Side-chain swaps in an antibody Fv against a Chloroflexota antibiotic biosynthesis monooxygenase

Target monooxygenase: MYIVVVHSHIQPEHVERFREVTVENAEASRREAGCVRFDVIQQADDPTRFTFIEMFKSKEDGARHLETSHFTKWLEEAVPLMTEPRTRVIYQDVSLT

Starting Fv: VH: EVQLVQSGAEVKKPGSSVKVSCKASGGVPPNLQVSWVRQAPGQGLEWMGVIRLSDGKTNYAQKFQGRVTITADESTSTAYMELSSLRSEDTAVYYCARFILASGRLDSWGQGTLVTVSS VL: NFMLTQPHSVSESPGKTVTISCTRSSGSIRRSWVQWYQQRPGSAPTTVIYENSERPSGVPDRFSGSIDSSSNSASLTISGLKTEDEADYYCQSYIFNKFVNVFGGGTKLTVL

Predicted complex (target, then binder):
């Protein structure tokens, strides 16, 4: 299992647009054969902070995700809405449902 | 992976223009973006501009604004860089490279095209 | 609207460690990712570090990258120096939201 946790910090005036483009990308990403999970969550007490929990069957499937048209579209539309570059941290599973 | 292959070396006179091509082949990604970077002899890398092949959208370094024109032909996966009003200080190796929006990096660099401007 | 400043040259012996700095002139170094490129004579640059600290496939783990907010700089560290590491090294970043690339002036690494 290849697990990527992404954190994004969004300009306050762009939070709604970011939600829209991110939901579109998440829905398309879940249709990828190699995608096991693609969750988008927003920090409850700070609406400008989002976390993605991305799980792929393999590292190669994670690499294929980055080449998809829906991911490229998300980057082009979402990066201008961020205050700083997103962070990406790779995790290993310890206990998953 | 995408491979970028550039047109051959050119010798130009001052005041003329040059147009260098950069053809993408292999695993050409969707929404390919190509940057142009030059390097004068013994000098560092100097970013000139970028184009997105899908719609021809460009962004130029301010230093080259007005003299550089970057174009693309999506049907042949080819980008072009044209530099006008050439001077001897434009003598350089001109590289194209894939701009990877996901990281903000350049990758898959072409082999470079030497442009020599001499009288 | 910023510049990246690198030392003009560094040298060190095989087997030792070298660090090449890249100082950002204005705005935080955290504002946009820093990349590092290696260029051997007569060749196009190749990426050795991207996104501050990530290594592309095929780049040995003796290459590492970091950023430091207090000095507003990025660093490329090469441990276990080999003669084949002798090259020019460039840091690169971009103006956030505008995708304008900025290169450092380059550092010539000599392995003696």
């Amino acid at each position: 299992m290849y697990i990527v946790v992404v954190h994004s910090h969004i300009q306050p005036e762009h939070v709604e647009r970011f939600r829209e483009v991110t939901v579109e990308n998440a829905e398309a990403s879940r249709r990828e054969a190699g995608c096991v999970r693609f969750d988008v969550i927003q920090q409850a007490d700070d609406p400008t902070r989002f976390t993605f929990i991305e799980m792929f069957k393999s590292k190669e499937d994670g690499a294929r995700h980055l080449e998809t048209s829906h991911f490229t579209k998300w980057l082009e539309e979402a990066v201008p809405l961020m205050t700083e570059p997103r962070t990406r941290v790779i995790y290993q599973d310890v206990s998953l449902t | 992976e995408v491979q970028l292959v550039q047109s051959g070396a050119e010798v130009k006179k001052p005041g003329s223009s040059v147009k260098v091509s950069c053809k993408a082949s292999g695993g050409v990604p969707p929404n390919l973006q190509v940057s142009w970077v030059r390097q004068a002899p013994g000098q560092g890398l100097e970013w000139m501009g970028v184009i997105r092949l899908s719609d021809g959208k460009t962004n130029y370094a301010q230093k080259f604004q007005g003299r550089v024109t970057i174009t693309a032909d999506e049907s042949t996966s080819t980008a072009y860089m044209e530099l006008s009003s050439l001077r001897s200080e434009d003598t350089a190796v001109y590289y194209c490279a894939r701009f990877i929006l996901a990281s903000g990096r350049l990758d898959s660099w072409g082999q470079g095209t030497l442009v020599t401007v001499s009288s | 609207n910023f510049m990246l400043t690198q030392p003009h040259s560094v040298s060190e012996s095989p087997g030792k460690t070298v660090t090449i700095s890249c100082t950002r002139s204005s705005g935080s170094i955290r504002r946009s990712w820093v990349q590092w490129y290696q260029q051997r004579p007569g060749s196009a640059p190749t990426t050795v570090i991207y996104e501050n600290s990530e290594r592309p496939s095929g780049v040995p783990d003796r290459f590492s990258g970091s950023i430091d907010s207090s000095s507003n700089s990025a660093s490329l560290t090469i441990s276990g120096l080999k003669t084949e590491d002798e090259a020019d090294y460039y840091c690169q970043s971009y103006i956030f939201n505008k995708f304008v690339n900025v290169f450092g002036g380059g550092t010539k690494l000599t392995v003696l």

The site lay on a helical stretch of the target running from about L66 to P80, and on the following loop, M82 to R86. Numbering is sequential along each chain, with no antibody scheme applied. All structures were models, and all binding effects were computed from them, not measured.

At the start, heavy-chain N31 rested on target T72, heavy-chain R52 formed a salt bridge with target E76, and heavy-chain L101 lay against target L75 and E76. Heavy-chain A102 touched target F71 and made a backbone hydrogen bond to target R86. Light-chain F96 covered target V79 and M82 through P85, while light-chain W33, N97 and F99 met target P85, P80 and V79, respectively. Each trial modified the best design so far, the incumbent, and was compared with it.

Trial 1. Light-chain F96V was predicted to bind more weakly than the start. The CDR-L3 phenylalanine had spanned target V79, M82, T83, E84 and P85, and with valine the Fv could not be placed reliably. In this arrangement, a short branched side chain probably could not replace the ring's broad coverage of the loop. The start remained the incumbent.

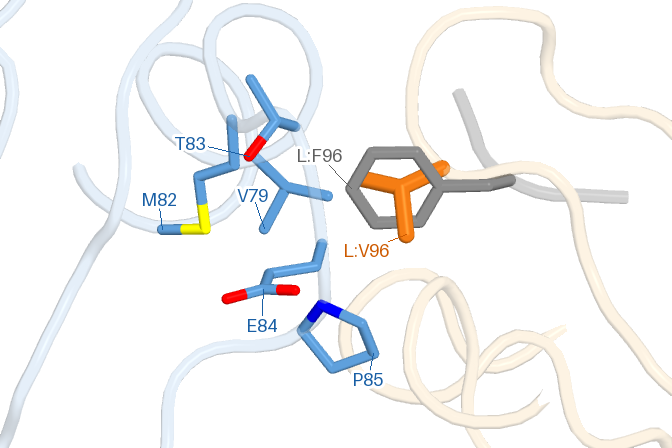
Light-chain F96V is shown with target V79 and M82 through P85, with the old side chain gray, the new one orange and target residues blue. Each close-up shows one of several predicted models, with close polar atoms joined by dashes; some don't hold up in repeat predictions, and the text doesn't count them.

Trial 2. Heavy-chain L101R with light-chain F96S underperformed in silico. The CDR-H3 leucine had rested on target L75 and E76, and the phenylalanine on target V79 and the loop. The variant gave no dependable pose. Making two hydrophobic contacts polar was a plausible cause, although their separate costs were unknown, and neither swap was kept.

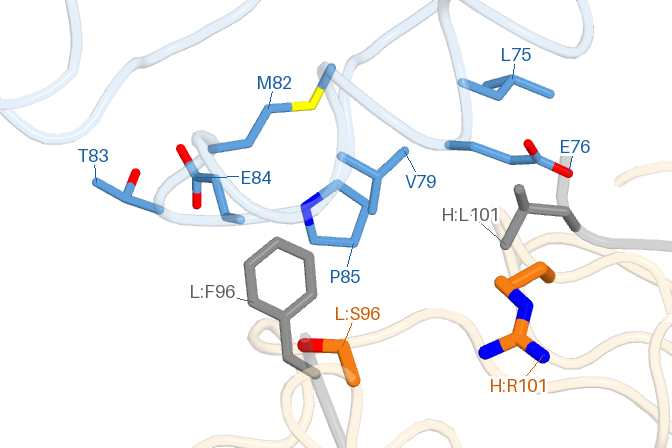
Heavy-chain L101R and light-chain F96S are laid onto the incumbent's pose beside target L75, E76, V79 and M82 through P85.

Trial 3. With heavy-chain A102H, predicted binding was stronger, and this variant became the incumbent. The CDR-H3 histidine reached target L66 as well as F71, suggesting that its ring filled space alanine had left empty, though the backbone bond to target R86 was no longer seen. Elsewhere, heavy-chain K57 replaced R52 as the salt-bridge partner of target E76, and heavy-chain L101 lost its contact with that glutamate. Heavy-chain N31 left target T72 and hydrogen-bonded to the backbone of target E67, which also gained a salt bridge from heavy-chain R98.

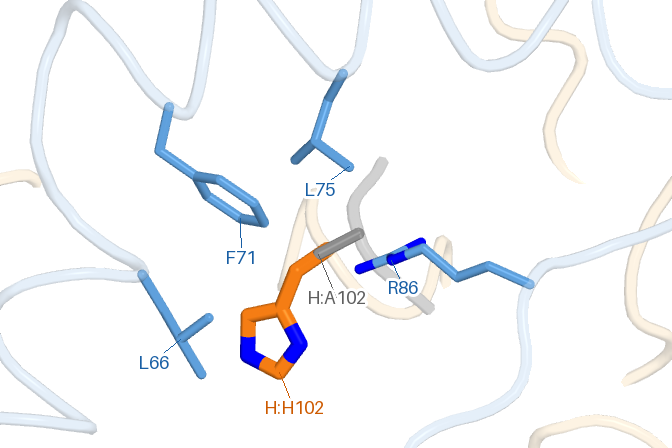
Heavy-chain A102H appears with target L66, F71, L75 and R86.

Trial 4. Heavy-chain K57N plus light-chain N97F was predicted to bind far worse and was dropped. The first swap removed the CDR-H2 charge paired with target E76, and the second put a bulky ring where a small CDR-L3 amide had met target P80. No trustworthy complex emerged, so lost attraction and crowding both remained possible explanations.

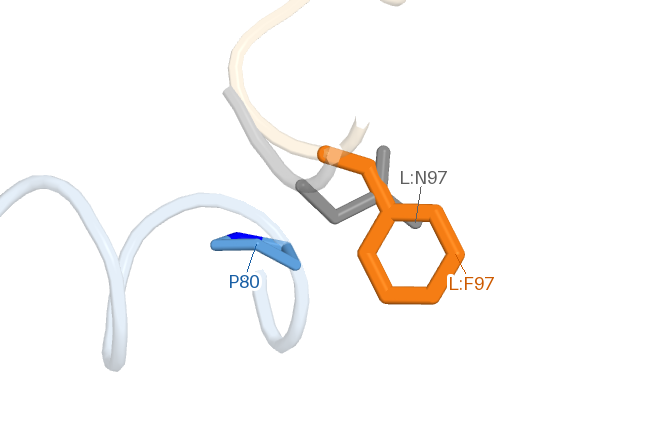
Light-chain N97F is drawn beside target P80.

Trial 5. Heavy-chain P30R left predicted binding about the same. The CDR-H1 proline had sat against target E67, whereas arginine only grazed it despite the complementary charge. Heavy-chain R52 regained its bridge to target E76, and heavy-chain H102 picked up target L75, but these additions brought no net benefit. Proline stayed.

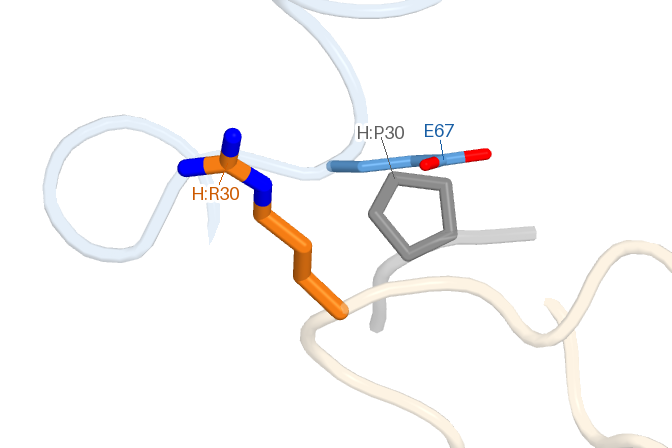
Heavy-chain P30R is shown with target E67.

Trial 6. Heavy-chain N31H was predicted to bind more weakly. Asparagine in this CDR-H1 position had contacted target E67 and hydrogen-bonded to its backbone, and histidine moved both interactions to target S69. The compact amide may have suited this end of the helix better, since a replacement hydrogen bond did not make up the difference. The incumbent stood.

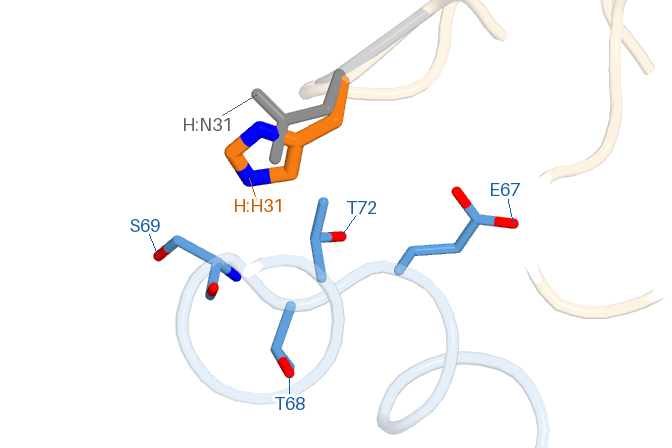
Heavy-chain N31H appears with target E67, T68, S69 and T72, with the old binder laid onto the new pose.

Trial 7. Combining heavy-chain H102Y with light-chain F99K made predicted binding weaker. Tyrosine kept target L66 and F71, reached target R86 and R88, and formed hydrogen bonds with both arginines. In CDR-L3, lysine replaced ring packing on target E76 with a salt bridge, while heavy-chain K57 lost its own bridge there. The lysines may have competed for one carboxylate, but neither swap could be blamed alone. Both were discarded.

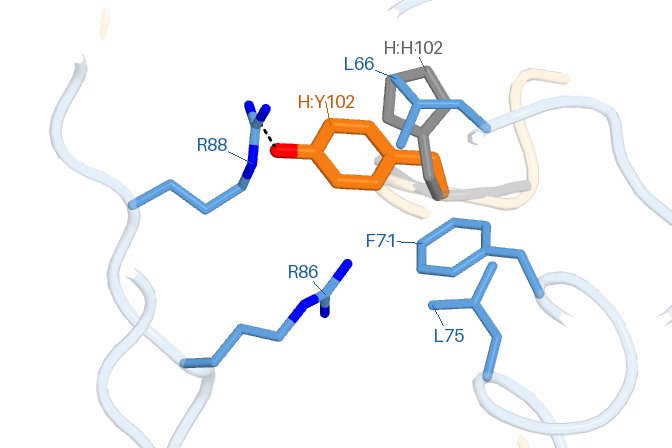
Heavy-chain H102Y is drawn among target L66, F71, L75, R86 and R88.

Trial 8. Light-chain R30V/R31F underperformed badly in silico. In CDR-L1, light-chain R30 had formed a salt bridge with target E84, and light-chain R31 had brushed target Q11, M82, T83 and P85. The variant had no convincing placement and was set aside. Two hydrophobic side chains probably made poor substitutes for arginines beside this partly polar, acidic edge.

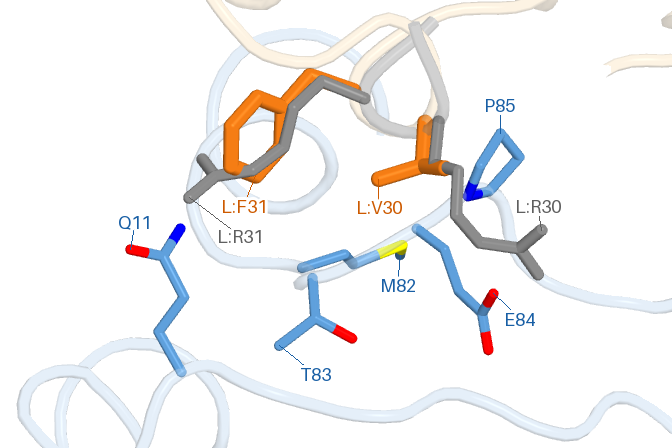
Light-chain R30V/R31F is laid onto the incumbent's pose near target Q11 and M82 through P85.

Trial 9. Heavy-chain R52N was predicted to bind about as well as the incumbent. This CDR-H2 arginine was only skimming target T72, and asparagine made no consistent contact. With heavy-chain K57 supplying the bridge to target E76, the arginine seemed dispensable in this background. Removing it gained nothing, so it was retained.

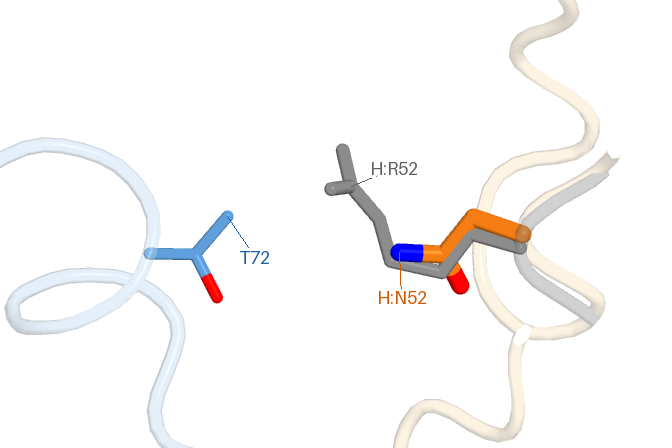
Heavy-chain R52N is shown beside target T72.

Trial 10. Heavy-chain G104E with light-chain R30K outperformed the incumbent in silico, and both swaps were carried forward. The CDR-H3 glutamate lightly touched target V79, where glycine had made no regular contact. The lysine gave up arginine's bridge to target E84 and merely brushed target T83 through P85. Meanwhile, heavy-chain R52 bridged to target E76, light-chain F96 also settled against it, and heavy-chain L101 left target T72. The swapped residues' own contacts did not explain the gain, which may have been indirect.

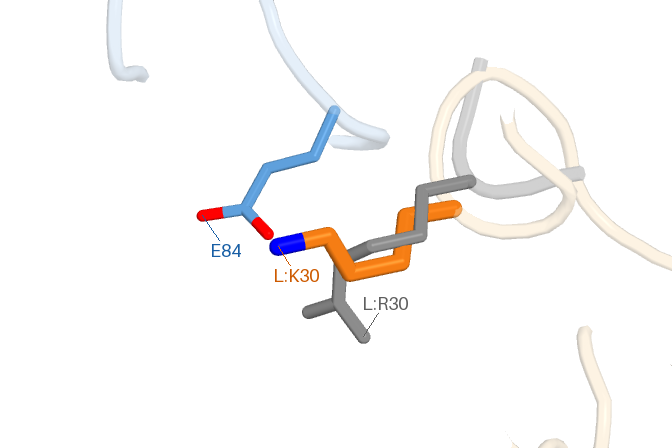
Light-chain R30K appears with target E84.

Trial 11. After heavy-chain P29Y, predicted binding was essentially unchanged. The CDR-H1 proline had made glancing contact with target E67, and tyrosine found no lasting partner. Neighbouring heavy-chain P30 also came off that glutamate, which suggested that proline packing there contributed little. The swap was not adopted.

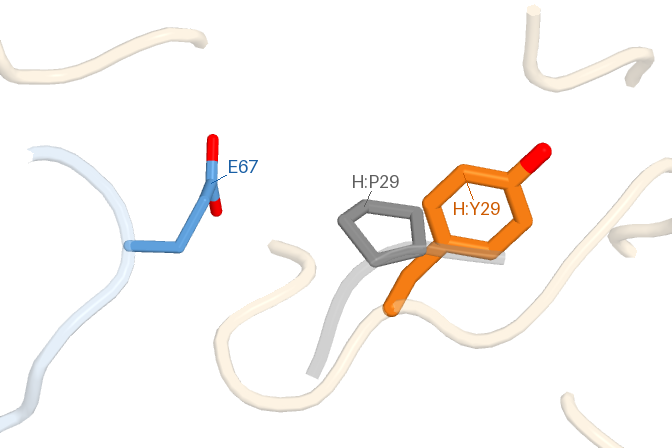
Heavy-chain P29Y is drawn with target E67.

Trial 12. Heavy-chain H102Q was predicted to bind much more weakly. Glutamine kept target F71 but lost L66. Light-chain F96 moved off target L75 and E76 and gained M82, while heavy-chain L101 added target T72 and light-chain W33 added target R86. A flexible amide can mimic some of histidine's hydrogen bonding, but apparently could not replace its ring against this hydrophobic patch. Histidine stayed.

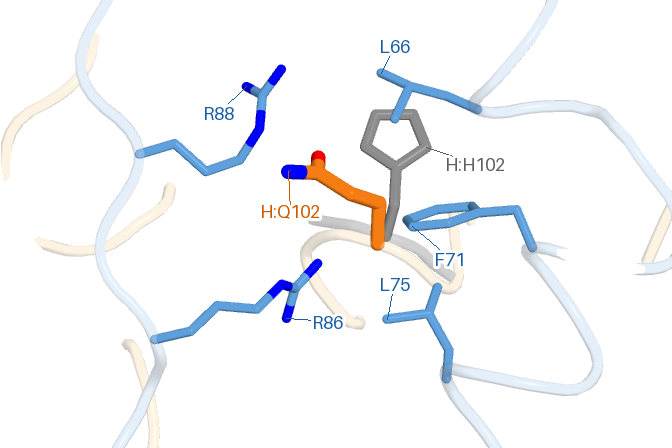
Heavy-chain H102Q is shown among target L66, F71, L75, R86 and R88.

Trial 13. Heavy-chain H102L made predicted binding far weaker and was rejected. Leucine also held target F71 and lost L66, this time without other contact changes. Hydrophobicity alone therefore seemed insufficient. Taken with the glutamine result, this pointed to a need for a flat side chain that could meet both target residues at once.

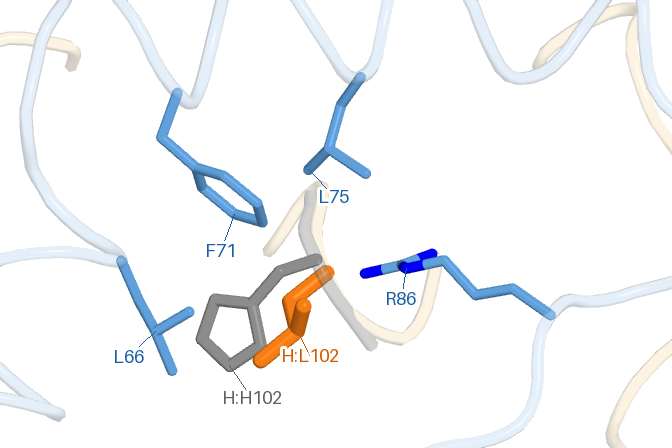
Heavy-chain H102L appears with target L66, F71, L75 and R86.

Trial 14. Heavy-chain P29K with light-chain R31P was predicted to bind much worse. Lysine turned a faint contact with target E67 into a salt bridge, and the new proline traded arginine's scattered light touches for packing on target P85. However, the pose shifted. Light-chain W33 lost target P85, light-chain F96 moved from target L75 toward E84 and P85, and heavy-chain P30 left target E67. Moving prolines into or out of loops changes their backbone freedom, which may have outweighed the new contacts. The incumbent held.

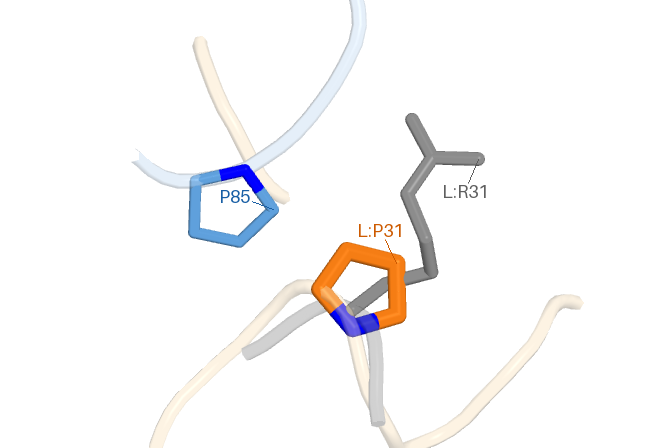
Light-chain R31P is drawn beside target P85, with the old binder laid onto the new pose.

Trial 15. For heavy-chain L101F with light-chain F99Y, predicted binding was far weaker. The new phenylalanine kept leucine's contact with target L75 and added E76, but the tyrosine lost target E76 and found no steady alternative. Light-chain F96 also lost target L75, E76 and P80. Extra bulk may have pushed CDR-L3 off the helix, though either swap could have been responsible. Neither was kept.

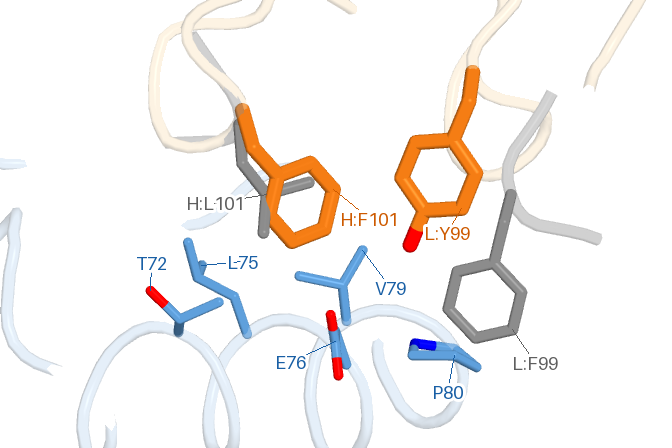
Heavy-chain L101F and light-chain F99Y are shown with target T72, L75, E76, V79 and P80.

Trial 16. Heavy-chain L101W plus light-chain W33F underperformed by a wide margin in silico and was discarded. Tryptophan in CDR-H3 covered target E76 as well as L75, while the smaller ring at the light-chain framework position no longer held target P85. Prolines often stack well on tryptophan, so that loss was a plausible cost, as was excess bulk against the helix.

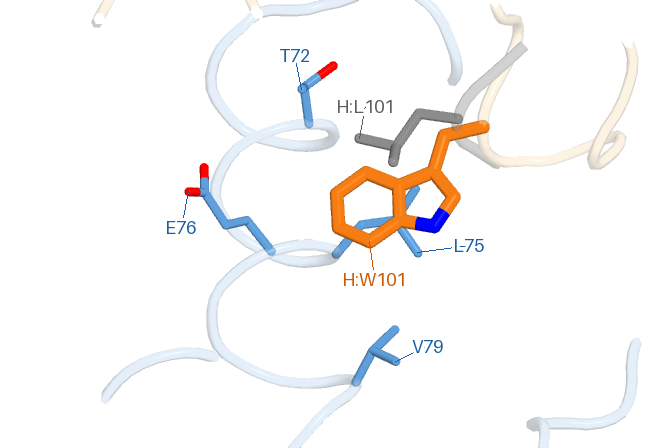
Heavy-chain L101W appears beside target T72, L75, E76 and V79.

Trial 17. Heavy-chain P30K/N31H performed about level with the incumbent in silico. Both original residues had rested on target E67. Their replacements only grazed it, with histidine also brushing target S69. The penalty seen for heavy-chain N31H in trial 6 was absent, perhaps because of the adjacent lysine or the changed background. The pair was not carried forward.

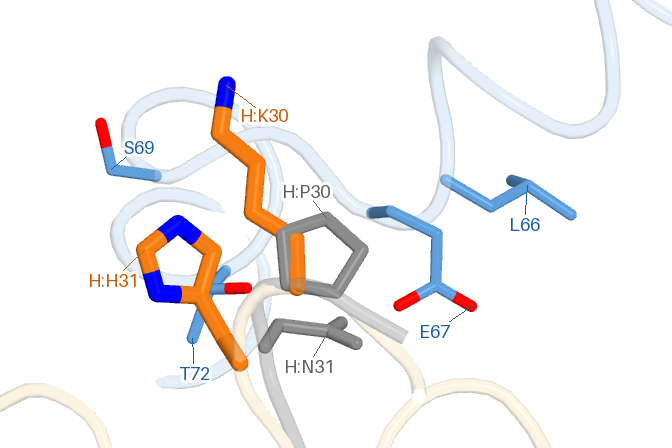
Heavy-chain P30K/N31H is drawn with target L66, E67, S69 and T72.

Trial 18. Light-chain F96V was predicted to bind far more tightly and became the incumbent. Phenylalanine had been lying across target L75, E76, V79 and P80, and valine kept only V79. Heavy-chain N31 gained a hydrogen bond to the backbone of target L66, and heavy-chain H102 gained target L75. In trial 1, the same swap had removed a ring covering the target loop. Here the ring sat on the helix instead, and trimming it probably let the heavy chain seat more closely.

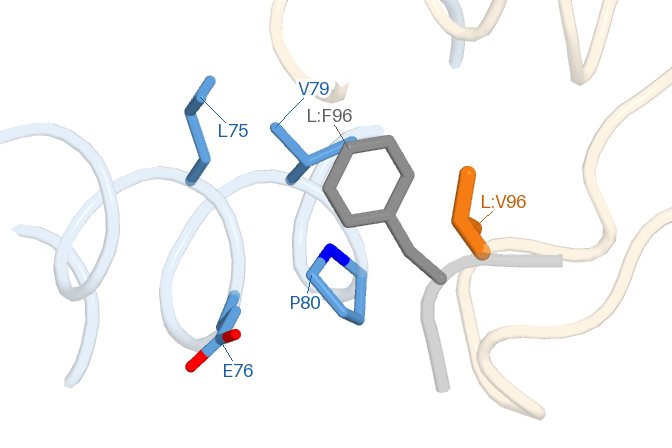
Light-chain F96V is shown with target L75, E76, V79 and P80.

The best design overall was that of trial 18, carrying heavy-chain A102H/G104E and light-chain R30K/F96V. It was predicted to bind far better than the start, and its interface was modelled with confidence.

Final Fv: VH: EVQLVQSGAEVKKPGSSVKVSCKASGGVPPNLQVSWVRQAPGQGLEWMGVIRLSDGKTNYAQKFQGRVTITADESTSTAYMELSSLRSEDTAVYYCARFILHSERLDSWGQGTLVTVSS VL: NFMLTQPHSVSESPGKTVTISCTRSSGSIKRSWVQWYQQRPGSAPTTVIYENSERPSGVPDRFSGSIDSSSNSASLTISGLKTEDEADYYCQSYIVNKFVNVFGGGTKLTVL

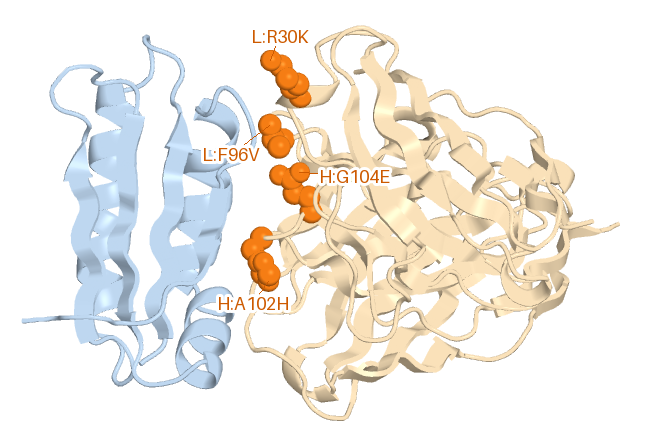
The whole final complex is shown with the target pale blue, the binder pale orange and side chains that differ from the start as orange spheres.

For this target, the predictions favored histidine at heavy-chain 102, which in the final model lay against target L66, F71 and L75 and made a backbone hydrogen bond to target R86. Alanine, glutamine and leucine all did worse there. Beside it, they favored modest aliphatic side chains on the helix: heavy-chain L101 on target L75 and light-chain V96 on target V79. That valine helped only in the background containing the other retained swaps.

Around this core, the favored design met target E76 with positive charges from heavy-chain R52 and K57 and the ring of light-chain F99, and covered target P85 with light-chain W33. The small amide of heavy-chain N31 sat at the helix's near end, where the residue hydrogen-bonded to target T72 and the backbone of L66. Heavy-chain P29 and P30 touched target E67 but tolerated some substitution.

The predictions argued against large aromatics or arginine at heavy-chain 101, hydrophobic residues or proline in place of the basic pair at light-chain 30 and 31, and losing heavy-chain K57 or light-chain W33, although each of these warnings came from paired swaps. Extra contacts or a new salt bridge did not reliably improve predicted binding, and the fit of both chains along the helix appeared to matter more.